# Side-chain swaps in a minibinder against a CBS domain protein

The target, a CBS domain-containing protein from Desulfobulbaceae: MKARDIMVTISDYLAPDMPLREAVLQMRNSKRHHGLAVKGMLVRDKQDNVVGILSIKDIMRAVIPPYLSVDLSVFSWDNMLEDMTRRAREKTVADVMTKEVVSVADDDPLMVCVDIMIRKGLQRLPVKDEDGEIIGMVYIRDVYNLIADILVKEEN

The starting design, an 86-residue minibinder: SADEEYFKKILEEFLDDVDAVDDVDEAKALYDKYQKKLNKALKRYAKKLAEGASKKEQKRALVNAAMYNVDFQVAMYVYIDALAAQ

Computed backbone of the complex, before any changes:
Amino acid sequence: MKARDIMVTISDYLAPDMPLREAVLQMRNSKRHHGLAVKGMLVRDKQDNVVGILSIKDIMRAVIPPYLSVDLSVFSWDNMLEDMTRRAREKTVADVMTKEVVSVADDDPLMVCVDIMIRKGLQRLPVKDEDGEIIGMVYIRDVYNLIADILVKEEN
Amino acid sequence: SADEEYFKKILEEFLDDVDAVDDVDEAKALYDKYQKKLNKALKRYAKKLAEGASKKEQKRALVNAAMYNVDFQVAMYVYIDALAAQ
């Protein structure tokens, strides 16, 4: 079994100059397996080159500082997230995206994909064709479900 | 600093936990986990006040509770969103 056998085909992209709020809306409106919103989406420029990937983690790093300033008296505790989100409004996808996209070849064995995903802590892994074009995404949940299905279907 | 590394680690753990949510049951577990973390952080802050800990220690406990409060608010939205998607 190879990466192309379990991958989901890419049908939706962000633009690098897109405002972050628009990107969030697009990701929330995109649908994945089980009906939950997409949590990572590739970024493609006007020349159709993949220039990065935007994840929920990237968005949240842009919103939530690694440590809070001393002036907590300005924030209400109920509105902290709203205040932090307001500060991120001026950012674009390019400002916050991950530019170094880790990928596998579409003919790479599934266990190579699993090894990379575990070692790097990835929930999703882009897949390239032989021309270097990103054509799909392997999701760690889909790999888990495949393994679980094999274990359960033993004897049938 | 040590404080910066500590709070960065708290943020990264939360981000990893959010990224792993893939169904409503996992979203509920995220919500419950961070509710507990917030409650524990608030109790620790109250304890630092009561024992007359240094102003530095009191502030560190307050910032810790504030960080978990943000985490919990995000976890609540993740759970509400997962419920709406059912």

The site on the target has a largely nonpolar stretch, made of the helix residues M60, L72, M80, L81 and M84, the loop from I64 to L68, and W77. Basic residues, including K39, K57, R61, R124 and R141, form its polar side. The binder approaches mainly with helices 1 and 3.

Nothing here has been measured in a binding experiment: every structure and outcome comes from computer prediction. Each trial is compared with the template, the best design up to that point.

## Trial 1: E4V and Y77F

Binder E4 in helix 1 lies against target Y67, and binder Y77 in helix 3 against target L81. What happens when one loses its charge and the other its hydroxyl?

Result: The pair is predicted to impair binding greatly, and the starting design remains the template. The complex cannot be modelled reliably, so there are no trustworthy contacts to explain the loss or assign it to either swap.

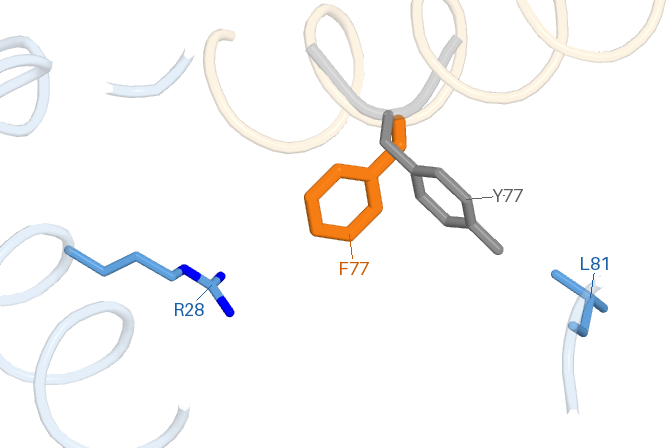
Binder Y77F near target R28 and L81, with the old side chain in gray, the new one in orange and target residues in blue. Each close-up shows one of several predicted models, with close polar atoms joined by dashes; some don't hold up in repeat predictions, and the text doesn't count them.

## Trial 2: D71Y

Binder D71 in helix 3 has no consistent contact with the target. How does a tyrosine fare there?

Result: This swap is predicted to improve binding by a wide margin, and it enters the template. Y71 rests against target I64, probably because a ring can reach and cover a nonpolar side chain that a short carboxylate cannot. Elsewhere, binder D23 gains a salt bridge to target R141, and binder L42 meets target W77.

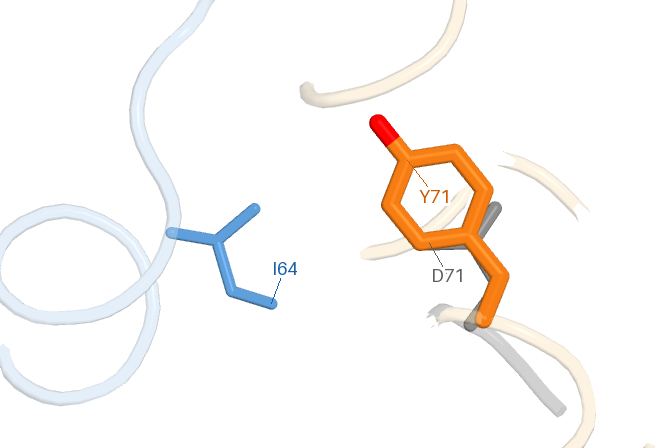
Binder D71Y beside target I64.

## Trial 3: L15V

Binder L15 in helix 1 touches target K57, M60 and R61. What does shortening it to valine do?

Result: Valine is predicted to improve binding and is carried forward. V15 keeps K57 and M60 but gives up R61. Across the interface, binder K59 gains a hydrogen bond to the backbone of target V70, while binder L62 and A66 reach target F75. The smaller side chain may let the binder settle differently while staying nonpolar beside M60.

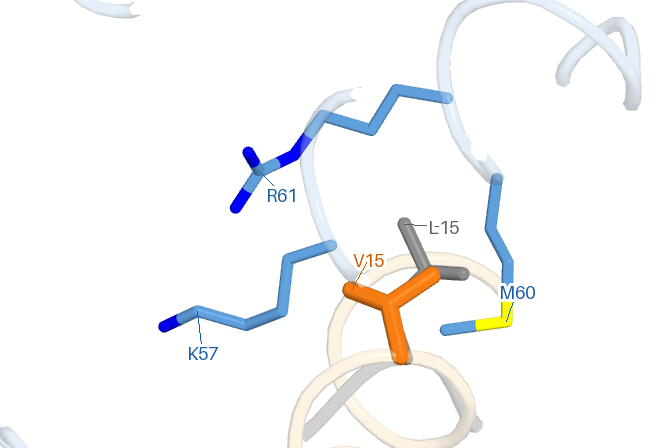
Binder L15V with target K57, M60 and R61.

## Trial 4: M67F and A84K

In helix 3, binder M67 touches target L68, while binder A84 has no regular partner. What comes of placing phenylalanine and lysine at these positions?

Result: Together they are predicted to improve binding, and both join the template. F67 contacts target I64 and Y67 as well as L68, though binder L11 loses target P66. K84 stays clear of the target. A ring nestling against the nonpolar loop is a plausible cause, but neither swap is tested alone.

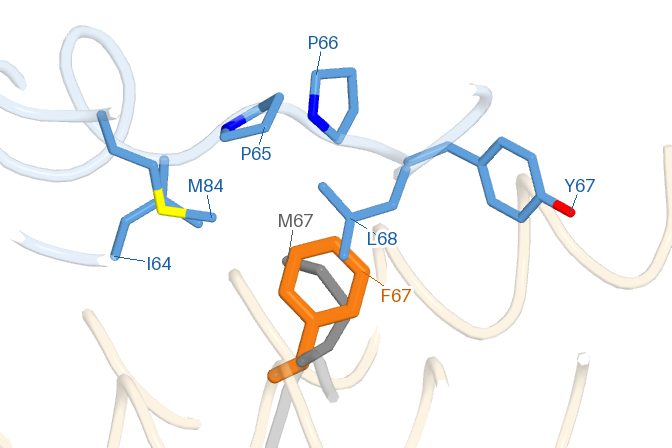
Binder M67F among target I64, P65, P66, Y67, L68 and M84.

## Trial 5: E12M

Binder E12 in helix 1 forms a salt bridge with target R61. What is the effect of methionine, which has similar length and no charge?

Result: The swap is predicted to impair binding severely and is dropped. M12 only grazes R61. The likely cost is the lost charge pair, which a glancing nonpolar contact does not replace.

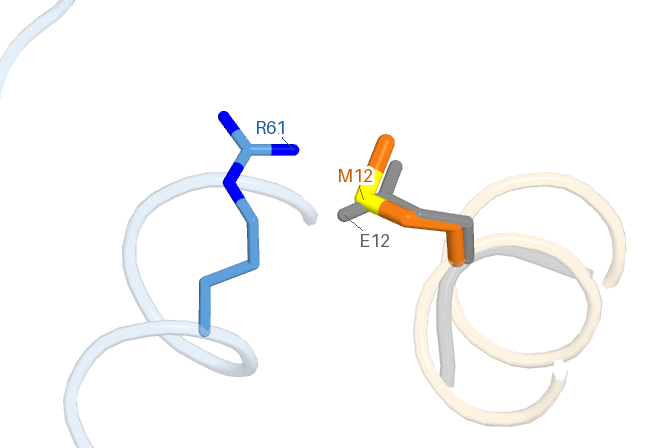
Binder E12M next to target R61.

## Trial 6: Y71R

Binder Y71 sits against target I64. How does a long, positively charged arginine compare?

Result: Arginine is predicted to impair binding, so Y71 stays. R71 hardly reaches I64. Binder L62 and A66 also lose target W77, although a few contacts form elsewhere, including binder F14 with I64. Since both aspartate and arginine trail tyrosine, this position seems to suit an uncharged ring.

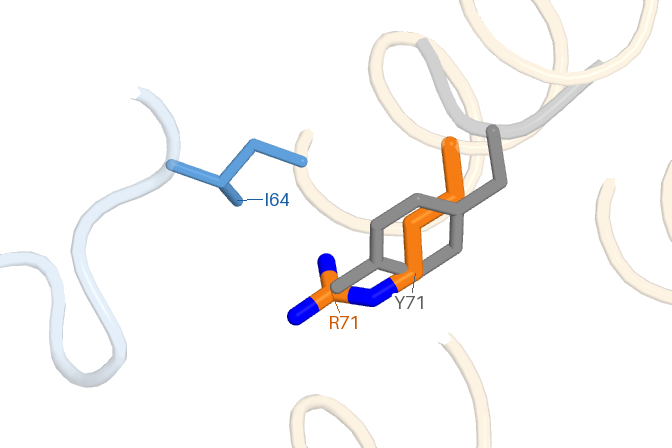
Binder Y71R beside target I64.

## Trial 7: L62F

Binder L62 in helix 3 lies against target L72 and W77. Does an aromatic side chain make a difference?

Result: Predicted binding is essentially unchanged, and the template keeps leucine. F62 has the same partners, which suggests that either nonpolar side chain covers this patch adequately.

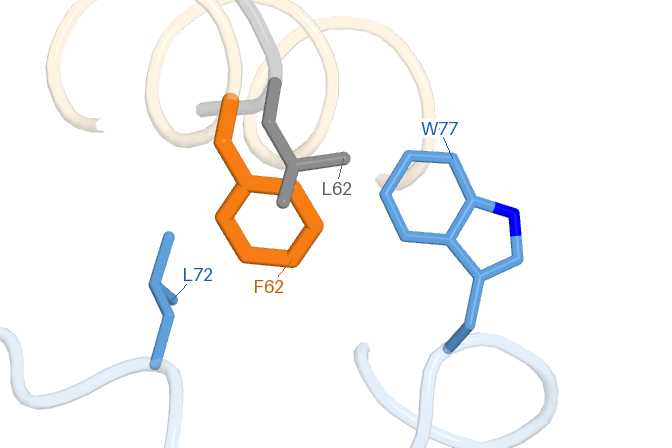
Binder L62F with target L72 and W77.

## Trial 8: L11A and V74I

Binder L11 in helix 1 touches target I64, and binder V74 in helix 3 touches target L81. What if the first shrinks and the second grows?

Result: The combination is predicted to impair binding, and neither swap is kept. A11 has no lasting contact, and I74 leaves L81 and merely brushes target M84. Binder V63 and F67 lose target L68 as binder D3 and E4 pick up contacts with that loop. Poorer nonpolar packing is the likely reason, though the share of each swap is unknown.

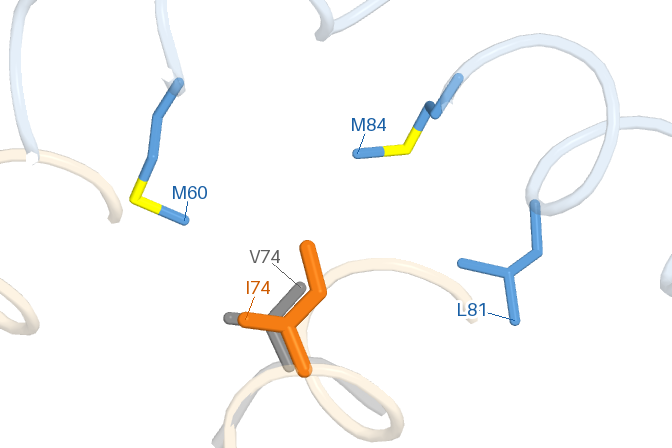
Binder V74I near target M60, L81 and M84.

## Trial 9: D19N

Binder D19 in helix 1 forms a salt bridge with target R124, makes a backbone hydrogen bond with K39, and touches I56, K57 and Q123. What does its neutral counterpart, asparagine, do?

Result: D19N is predicted to impair binding and is set aside. N19 retains the K39, I56 and K57 contacts and hydrogen-bonds to Q123, but the R124 salt bridge is gone. Because the shape changes so little, the missing charge is the probable cause.

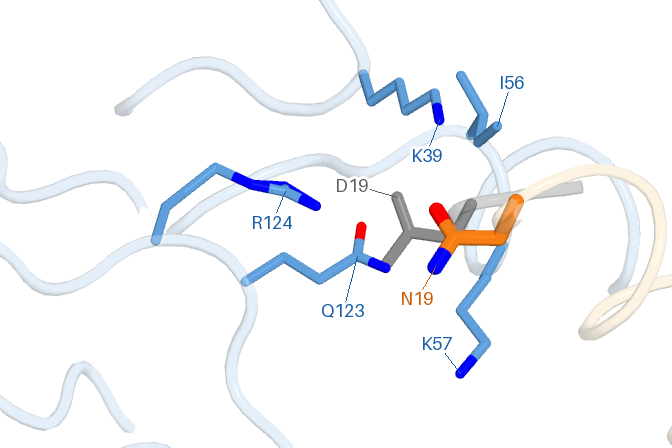
Binder D19N among target K39, I56, K57, Q123 and R124.

## Trial 10: V21Q

Binder V21, in the loop after helix 1, makes a backbone hydrogen bond with target K39. How does glutamine behave here?

Result: The prediction shows no clear change in binding, so V21 remains. Q21 preserves the hydrogen bond, as one might expect of a main-chain interaction. Binder K8 loses target P66 at no evident cost.

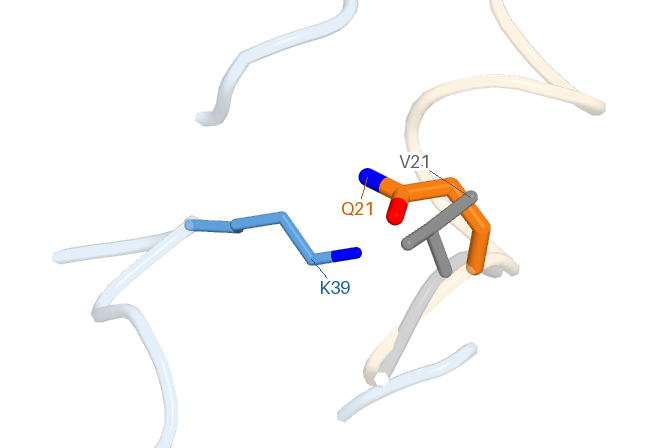
Binder V21Q next to target K39.

## Trial 11: F7V and F67L

Binder F7 in helix 1 touches target Y67, and binder F67 touches target I64, Y67 and L68. What follows when both rings become smaller aliphatic groups?

Result: These swaps are predicted to impair binding, and both phenylalanines stay. V7 still reaches target Y67, but L67 is left with only a faint contact to target P65. Binder L62 and V74 also lose target W77 and L81, respectively. The contacts point toward position 67, although F7V may contribute too.

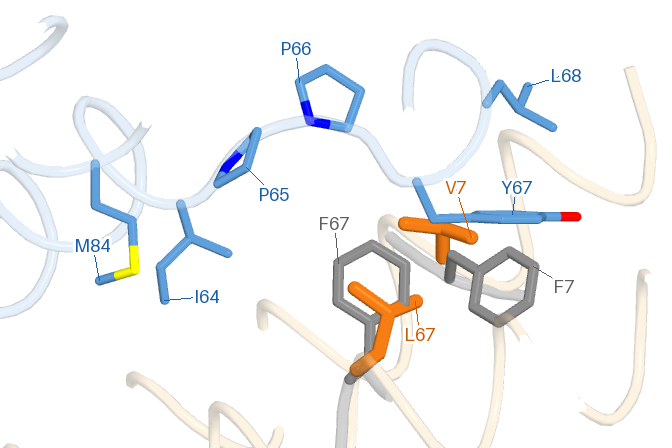
Binder F67L and F7V with target I64, P65, P66, Y67, L68 and M84.

## Trial 12: F67W

Binder F67 lies against target I64, Y67 and L68. How does the larger ring system of tryptophan compare?

Result: Tryptophan is predicted to impair binding, leaving the template as it is. W67 keeps target Y67 and L68, adds M80 and M84, and hydrogen-bonds to the backbone of P65, but loses I64. The extra bulk may fit less comfortably, though the contacts alone do not explain the outcome.

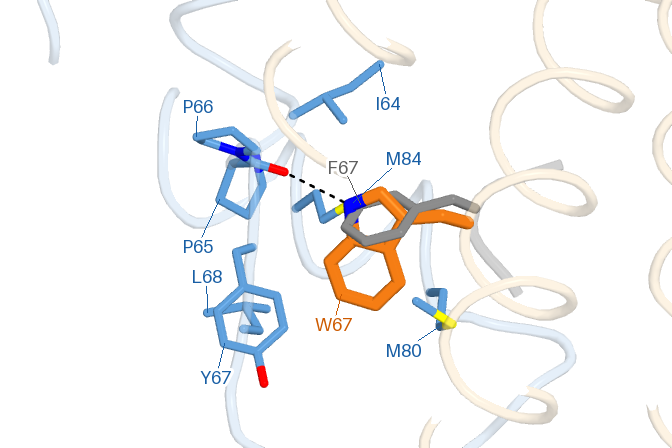
Binder F67W among target I64, P65, P66, Y67, L68, M80 and M84.

## Trial 13: D23R

In the current template, binder loop residue D23 only skims target L36 and R141. What does reversing its charge do?

Result: Binding is predicted to stay about the same, and D23 is retained. R23 puts a positive charge near R141, yet no clear penalty appears. A flexible side chain at the rim can perhaps rely on water to screen the repulsion.

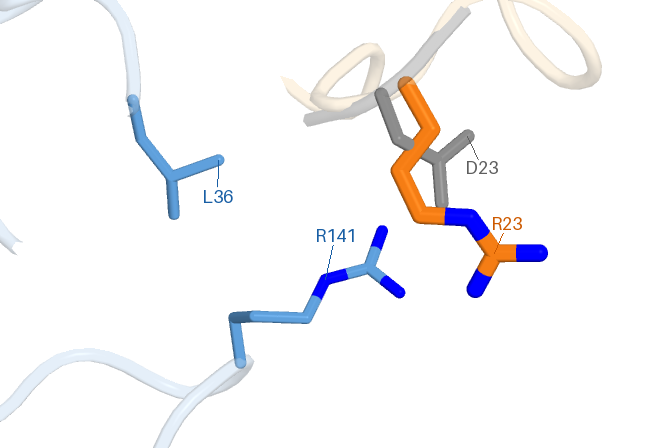
Binder D23R near target L36 and R141.

## Trial 14: E4Y and E26D

Binder E4 now makes only light contact with target P66, and binder E26 in helix 2 has no stable partner. What do tyrosine and aspartate bring?

Result: The pair leaves predicted binding roughly level and is not adopted. Y4 settles against P66, while D26 stays out of contact. Binder F67 gains target M80 and M84, and binder V70 gains target L81. It is unclear why these additions bring no net benefit.

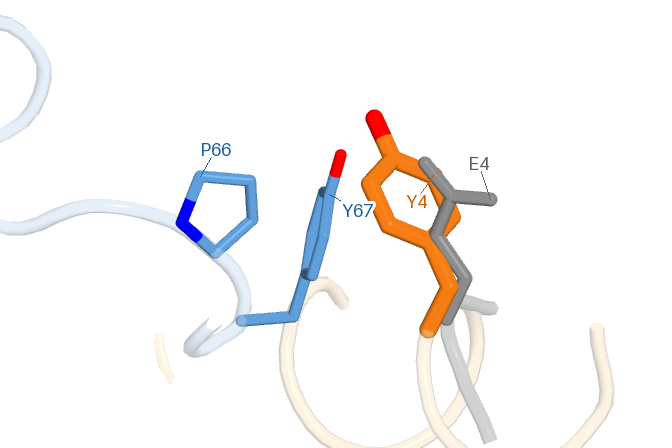
Binder E4Y with target P66 and Y67.

## Trial 15: D19E

Binder D19 pairs with target R124 and also contacts K39, I56, K57 and Q123. What happens if it keeps its charge but grows by a methylene?

Result: The longer acid is predicted to impair binding, so aspartate stays. E19 holds all the old contacts and adds a salt bridge to K57, so the contacts do not account for the loss. Taken with D19N, this suggests that both charge and short reach matter here.

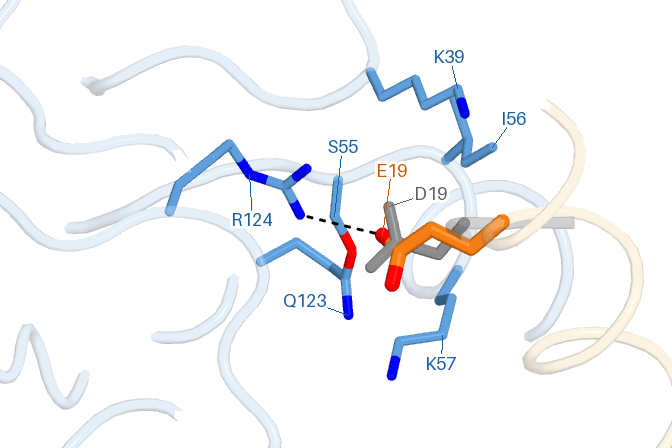
Binder D19E among target K39, S55, I56, K57, Q123 and R124.

## Trial 16: V15D

Binder V15 touches target K57 and M60. How does aspartate fare between a lysine and a methionine?

Result: It is predicted to impair binding sharply and is discarded. D15 touches K57 without forming a salt bridge and loses M60. Binder V18 loses M60 too, and binder L11 shifts from target I64 to R61. A carboxylate probably pays heavily for shedding water beside M60, where compact, nonpolar valine does best of the residues tried.

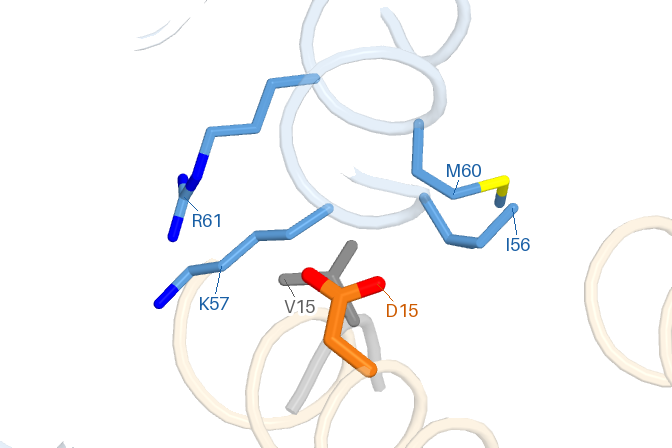
Binder V15D with target I56, K57, M60 and R61.

## The final design

The best design comes from trial 4 and carries L15V, M67F, D71Y and A84K. Its modelled interface is confident, and it is predicted to bind far better than the starting design.

Its sequence: SADEEYFKKILEEFVDDVDAVDDVDEAKALYDKYQKKLNKALKRYAKKLAEGASKKEQKRALVNAAFYNVYFQVAMYVYIDALKAQ

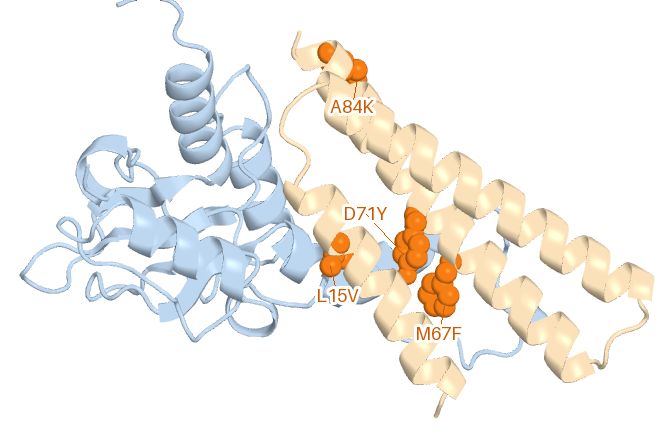
The whole final complex, with the target in pale blue, the binder in pale orange and side chains that differ from the start as orange spheres.

## What does this target want from a binder?

The predictions favor nonpolar cover for target M60 and the loop from I64 to L68. That means a small nonpolar residue at binder position 15, tyrosine at 71 and phenylalanine at 67, supported by F7, L11, F14 and V18. Along helix 3, binder positions 62, 65, 66, 70, 74 and 77 cover target L72, W77, M80, L81 and M84, with leucine and phenylalanine doing about equally well at 62.

On the basic side, the predictions favor glutamate at binder position 12 for target R61 and specifically aspartate at 19 for target R124. Binder D16 and D22 also pair with target K57 and R141, though neither is tested. Binder positions 21 and 23 tolerate the swaps tried.

The predictions argue against charge at 15 or 71, neutralizing 12 or 19, and added bulk at 19 or 67. The paired swaps E4V with Y77F, L11A with V74I, and F7V with F67L are also disfavored. Side chains that suit their neighbors in size and chemistry appear to matter more than extra contacts.